Designing a nanobody against a VapC family toxin

A tyrosine sits in a loop of our target, offering a ring to pack against and a hydroxyl for hydrogen bonding. The target is a bacterial VapC family toxin from a type II toxin-antitoxin system, and our binder is a nanobody of 120 residues.

Target sequence: MARYLLDTHTLLWHLEESAELPIMVRELLLQPTNQVFISVASWWEMAIKLSIGKLNTRAPLAQLMQLADQGYFKSLAIEPSHLLQLAQLPFPANGHRDPFDRLLIAQAQAENLTLLSRDAKFDAYSVQRLS

Starting nanobody: EVQLVESGGGLVQAGGSLRLSCAASGFTIRRRYMYWYRQAPGKEREWVAAITGSRSTAYADSVKGRFTISRDNSKNTVYLQMNSLKPEDTAVYYCNVALKTEDGTTVDYWGQGTQVTVSS

Backbone model:
């Protein structure tokens, strides 16, 4: 029983049917027996970037959220335990400084989730990553 | 109100082909993920194939390259084309959709199934 957390890019690539999404990851996301989580942190990141013009999407955010309601994806709220993990998270030289990515790392560590991400910078942390 | 009705099952010799249909009513399949499962006698129900609203697909390893899921939104129908059938494909085949209620609860809907029997 595999438990996955999407990073923000992987989530957006899935919802927009992007060729950037690796075939193996697309297959994992469509299998109803996998536990796939979408963090509120990813929606928060997208909302900020849209509001400041740093992100372009094919559809409005509300429509992307409706698409994410399809299938068996689970919502992952931000819990105090995730924030405690984040507070202890180091800043390695090759690691992320982006607060959204760091929160995703902390959530993955606290919830024992494998990140679905093509971003090798996650490998600087104590998390499993699949691309 | 929500109903899924499978059809197209039957008896077929190994190596043969069948095409299953799943007619949906009470909701539109447009933009919905739709699934096929199967259950052999004495076994747990297992996932076979999935298709998204945008027609991206995924398959269980045991059927990859032999089965093809497709959809016709104008007929509110999902299909499973089964080629190169093997005796181990013998099962009742079920169509499935997961819909969210107003309170956010996910409810699974299943058809009654269609029997596929593959003789050696």
């Amino acid at each position: 029983m595999a438990r996955y957390l999407l990073d923000t890019h992987t989530l957006l690539w899935h919802l927009e049917e992007s060729a950037e999404l690796p075939i193996m990851v697309r297959e994992l996301l469509l299998q109803p027996t996998n536990q796939v989580f979408i963090s509120v942190a990813s929606w928060w990141e997208m909302a900020i970037k849209l509001s400041i013009g740093k992100l372009n999407t094919r559809a409005p955010l509300a429509q992307l959220m409706q698409l994410a309601d399809q299938g068996y994806f689970k919502s992952l709220a931000i819990e105090p335990s995730h924030l405690l993990q984040l507070a202890q998270l180091p800043f390695p030289a090759n690691g992320h400084r982006d607060p959204f990515d760091r929160l995703l790392i902390a959530q993955a560590q606290a919830e024992n989730l494998t990140l679905l991400s093509r971003d090798a910078k996650f490998d600087a942390y104590s998390v499993q990553r699949l691309s | 109100e929500v109903q899924l009705v499978e059809s197209g099952g039957g008896l077929v010799q190994a190596g043969g082909s069948l095409r299953l249909s799943c007619a949906a009513s009470g909701f539109t399949i447009r933009r919905r993920y739709m699934y096929w499962y199967r259950q052999a006698p004495g076994k747990e129900r297992e996932w076979v194939a999935a298709i998204t609203g945008s027609r991206s697909t995924a398959y269980a390893d045991s059927v990859k390259g032999r089965f093809t899921i497709s959809r016709d939104n104008s007929k509110n129908t999902v299909y499973l084309q089964m080629n190169s059938l093997k005796p181990e494909d013998t099962a009742v085949y079920y169509c499935n959709v997961a819909l969210k209620t107003e309170d956010g609860t996910t409810v699974d809907y299943w058809g009654q199934g269609t029997q596929v029997t593959v003789s050696s």

Residues are numbered sequentially along each chain, without an antibody numbering scheme. That target tyrosine is Tyr72, and at the start the binder meets it with Tyr35, Asn96, Ala98 and Asp108. Every structure and outcome here is a computed prediction, untested by experiment. All mutations are in the binder, and each design is made from, and compared with, the best design so far.

Q: Suppose we mutate lysine 100 to asparagine. Would the nanobody become a poorer binder?

A: Yes, it is predicted to be far poorer. Lys100, in CDR3, only grazes the target's Asp69 and Phe73, yet with asparagine no reliable complex emerges. Losing a positive charge near Asp69 may matter, though such light contacts hardly explain so large a drop.

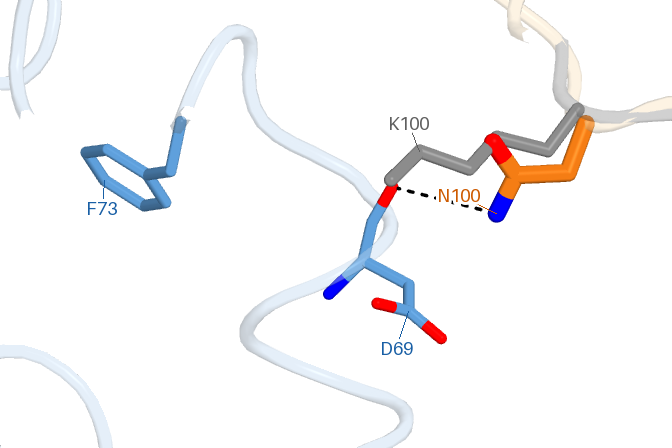
Lysine 100 to asparagine, with the old side chain in gray, the new one in orange, and target residues Asp69 and Phe73 in blue. Dashes in these pictures mark polar contacts in a single prediction; a bond that most other predictions lack is treated as absent in the text.

Q: In what direction, if any, would alanine 58 to tyrosine move binding?

A: Sharply downward, by prediction. Ala58, in CDR2, rests against Glu27 and Leu30 on a target helix, and the mutant cannot be placed with confidence. A spot that suits a methyl group probably lacks room for a ring.

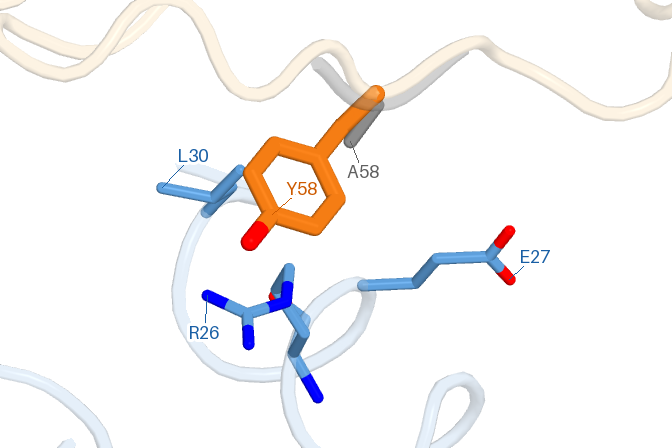
Alanine 58 to tyrosine, laid onto the earlier design's pose, with target Arg26, Glu27 and Leu30.

Q: Does tyrosine 33 to glutamine render the binder less effective?

A: Yes, it is expected to be much less effective. Tyr33, in CDR1, hydrogen bonds to the target's His14 and lies against Leu30, Gln70 and Gly71. With glutamine the binding arrangement becomes uncertain. An amide can still hydrogen bond, but presumably cannot match the ring's reach and broad surface.

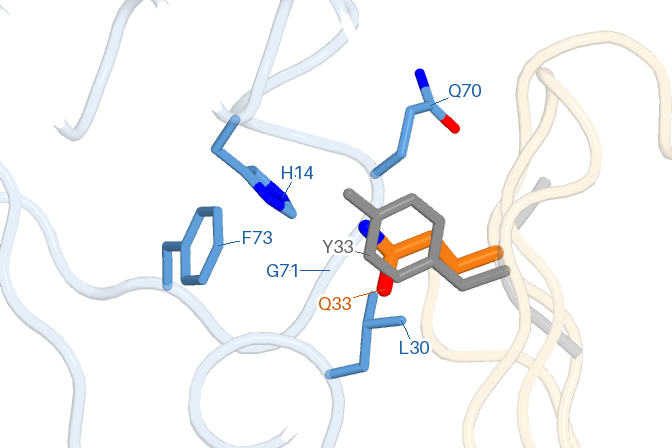
Tyrosine 33 to glutamine, with target His14, Leu30, Gln70, Gly71 and Phe73.

Q: What do you predict lysine 100 to methionine does to complex formation?

A: Complex formation is predicted to be disfavoured. The light contact with target Asp69 and Phe73 again gives way to an unsettled pose. Methionine keeps roughly lysine's length, perhaps explaining why it costs less than asparagine, but both lack the charge.

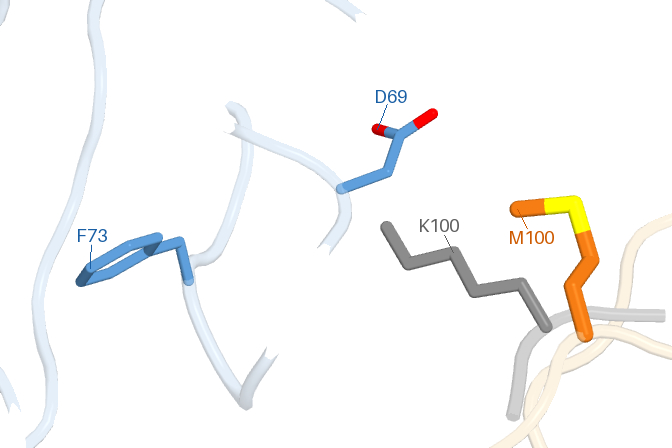
Lysine 100 to methionine, laid onto the earlier design's pose, with target Asp69 and Phe73.

Q: Suppose we change aspartate 108 to phenylalanine. Would binding suffer?

A: Yes, modelled binding is poorer. Asp108, in CDR3, touches the target's Tyr72 and hydrogen bonds to it, whereas the mutant finds no convincing fit. Phenylalanine cannot accept that bond, and a second ring apparently does not compensate.

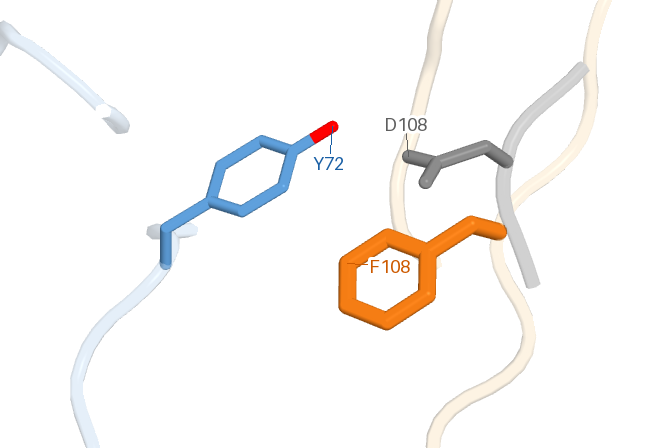
Aspartate 108 to phenylalanine, beside target Tyr72.

Q: Which way, if either, would tyrosine 35 to methionine move binding?

A: Far downward, in the prediction. Tyr35, in CDR1, lies against the target's Pro32 and Tyr72, and with methionine the complex is no longer well defined. Aromatic rings pack well with proline and with each other, which a flexible chain may fail to imitate.

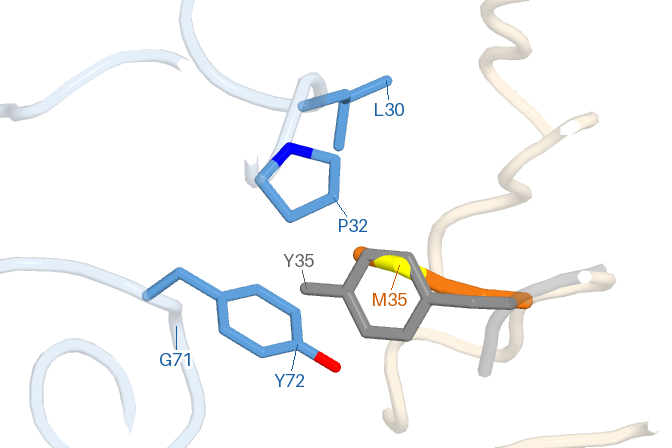
Tyrosine 35 to methionine, with target Leu30, Pro32, Gly71 and Tyr72.

Q: Do threonine 52 to arginine and serine 54 to glycine together render the binder less effective?

A: No, it is predicted to be more effective. In CDR2, Thr52 touches the target's Leu30, while the longer Arg52 reaches Leu15 and hydrogen bonds to the backbone of His14 and Leu15. Ser54 hydrogen bonds to target Glu17, and Gly54 does so through its backbone.

Elsewhere, binder Arg32, Tyr33 and Ala50 gain packing against target Gln70, His14 and Leu30 respectively, while binder Asp108 loses its packing against Tyr72. The loop may be seating better, but we cannot credit either mutation alone. Both carry forward.

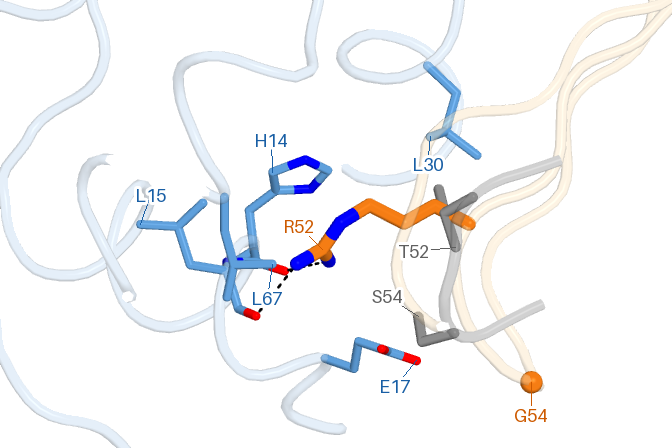
Threonine 52 to arginine and serine 54 to glycine, with target His14, Leu15, Glu17 and Leu30.

Q: How would arginine 52 to glutamate, with serine 56 to proline, affect complex formation?

A: It is predicted to be strongly disfavoured. Beforehand, Arg52 bonds to the target's backbone and Ser56 touches target Arg26; afterward, no pose is trustworthy. Glutamate cannot donate those hydrogen bonds and may repel target Glu17, while proline may distort CDR2. Either could be responsible.

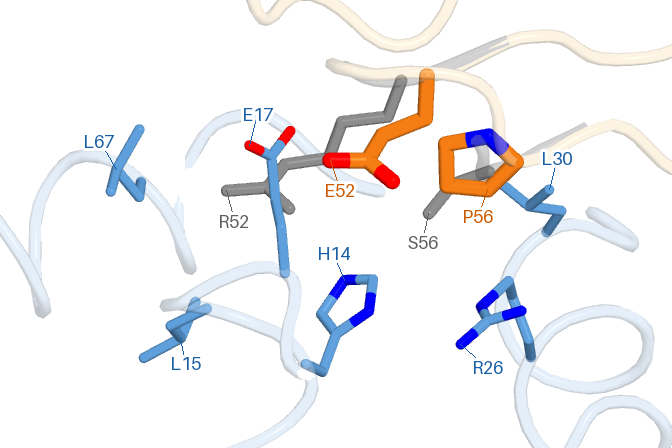
Arginine 52 to glutamate and serine 56 to proline, with target His14, Leu15, Glu17 and Arg26.

Q: Suppose we mutate serine 56 to valine. Would we have a poorer binder?

A: Yes, a poorer one, as computed. Valine keeps serine's contact with target Arg26 and adds Leu30, and binder Arg52 gains a salt bridge to target Glu17. These gains do not explain the decline, so added contacts are no guarantee of improvement.

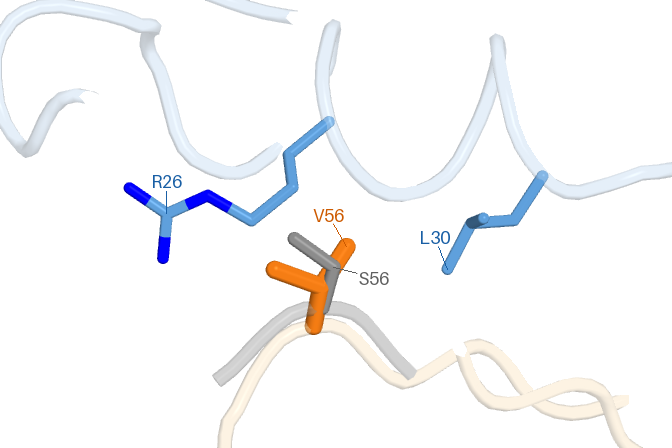
Serine 56 to valine, with target Arg26 and Leu30.

Q: In what direction, if any, would alanine 98 to proline shift binding?

A: Upward, by prediction. Both residues sit against the target's Tyr72 from CDR3, and binder Asp108 now regains its packing on that ring. Proline restricts the backbone and may steady the loop around Tyr72. It joins the best design so far.

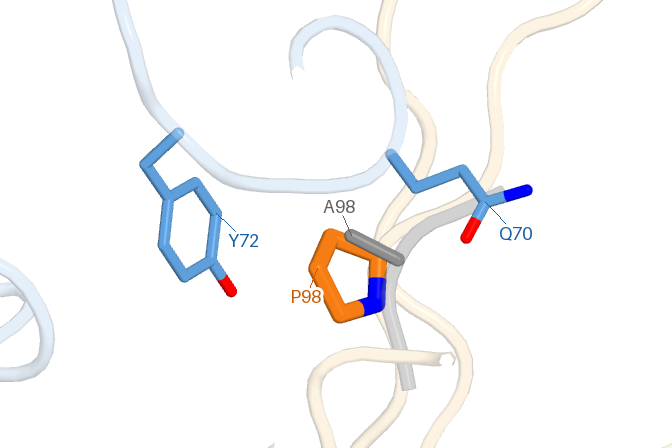
Alanine 98 to proline, with target Gln70 and Tyr72.

Q: Do arginine 31 to methionine and alanine 58 to glutamine make the binder less effective?

A: Yes, predicted binding is far weaker. In CDR1, Met31 keeps arginine's contact with target Leu67 and adds Glu17, while Gln58 still meets Glu27 and Leu30. However, the binder's framework Lys64 loses its salt bridge to Glu27, and binder Arg32 and Ala50 lose their packing on Gln70 and Leu30. Crowding at position 58 would fit the earlier tyrosine result, though Met31 may share the blame.

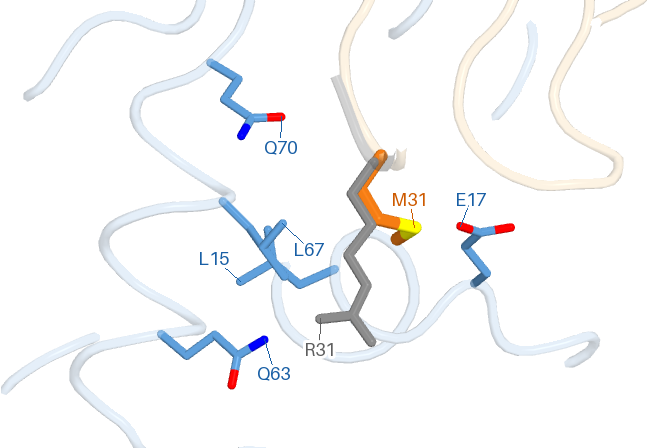
Arginine 31 to methionine, with target Leu15, Glu17, Gln63, Leu67 and Gln70.

Q: What would you expect serine 56 to histidine to do to complex formation?

A: It is predicted to leave it about unchanged. Ser56 now only brushes the target's Glu17, Arg26 and Leu30, and histidine packs against the first two. Binder Arg52 gains a salt bridge to Glu17, but Gly54 loses its hydrogen bond there and Arg32 its contact with target Gln70. These changes may cancel, and serine stays.

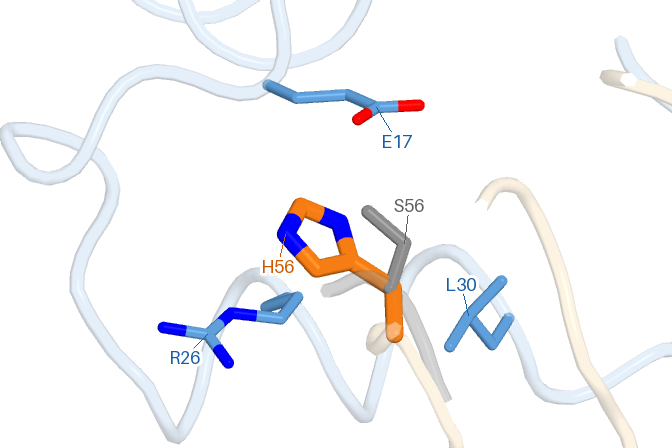
Serine 56 to histidine, with target Glu17, Arg26 and Leu30.

Q: Suppose we take tyrosine 35 to tryptophan. Would the nanobody bind more poorly?

A: Yes, that is the prediction. Tryptophan retains the contacts with target Pro32 and Tyr72 and adds a hydrogen bond to Leu30's backbone. The contacts leave the loss unexplained, but together with methionine's result it suggests that tyrosine's particular shape matters.

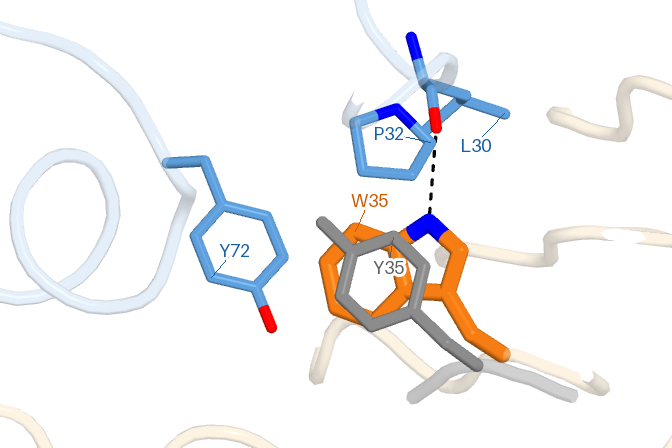
Tyrosine 35 to tryptophan, with target Leu30, Pro32 and Tyr72.

Q: Where, if anywhere, would arginine 52 to tyrosine move binding?

A: Upward, as modelled. Tyrosine gives up arginine's hydrogen bond to the backbone of target His14, keeps the one to Leu15, and extends the packing from Leu15 to His14 and Glu17. Binder Ser56 gains a backbone hydrogen bond to Glu17. A rigid ring with a donor at its tip seems to cover this patch better, and we keep it.

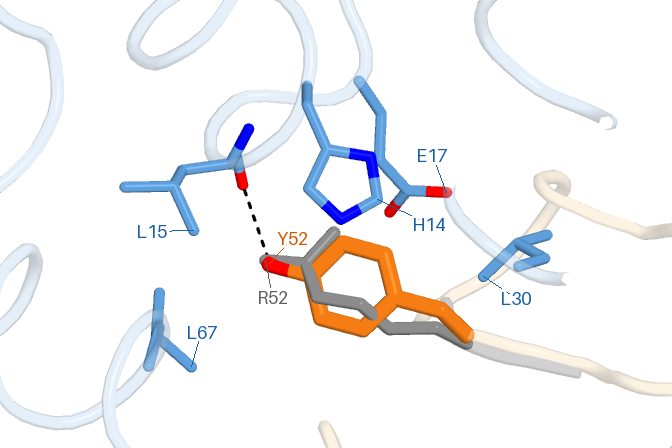
Arginine 52 to tyrosine, with target His14, Leu15, Glu17, Leu30 and Leu67.

Q: Do tyrosine 33 to arginine and tyrosine 52 to isoleucine leave the binder less effective?

A: Yes, it is computed to be far less effective. Arg33 still hydrogen bonds to target His14 and adds a bond to Leu29's backbone, but of the ring's packing partners only Phe73 remains. Ile52 leaves target His14, Leu15 and Glu17 for Leu30.

Binder Lys100 gains a salt bridge to target Asp69, but Ser56 loses its hydrogen bonding to Glu17 and Ala50 its contact with Leu30. Lost aromatic packing is a plausible cause, though we cannot separate the two mutations.

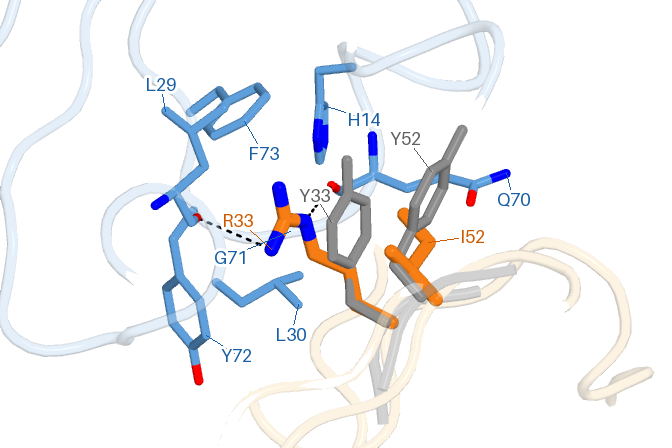
Tyrosine 33 to arginine and tyrosine 52 to isoleucine, with target His14, Leu29, Leu30 and Gln70 through Phe73.

The best design overall carries threonine 52 to tyrosine, serine 54 to glycine and alanine 98 to proline. It is predicted to bind far better than the starting nanobody, with a confidently modelled interface.

Final nanobody: EVQLVESGGGLVQAGGSLRLSCAASGFTIRRRYMYWYRQAPGKEREWVAAIYGGRSTAYADSVKGRFTISRDNSKNTVYLQMNSLKPEDTAVYYCNVPLKTEDGTTVDYWGQGTQVTVSS

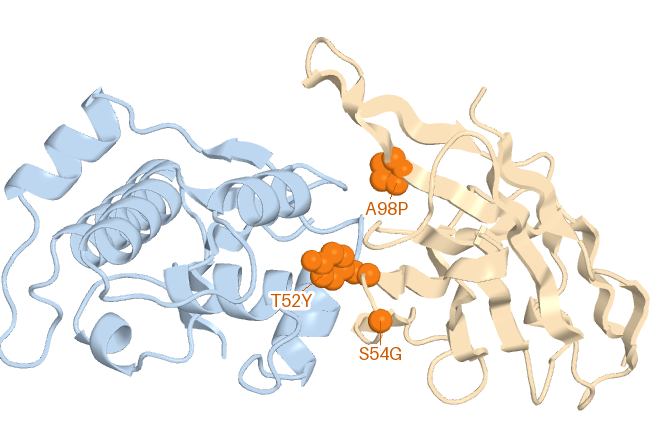
The whole final complex, with the target in pale blue, the binder in pale orange, and side chains that differ from the start as orange spheres.

So what does this target want? The predictions favour tyrosines at three binder positions: 33 against the target's His14, Leu30 and the loop around Gly71; 35 against Pro32 and Tyr72; and 52 against His14, Leu15 and Glu17. Around target Tyr72, they favour binder Pro98 for packing and Asp108 for hydrogen bonding, alongside the unchanged Asn96. Target Glu17 is met by the binder's backbone from Gly54 to Ser56, although glycine is never tested alone.

They also favour keeping the binder's small Ala58 against the target helix and its positive Lys100 near target Asp69. They argue against bulk at position 58, valine at 56, phenylalanine at 108, and the tested replacements for those three tyrosines, even when a replacement adds a contact.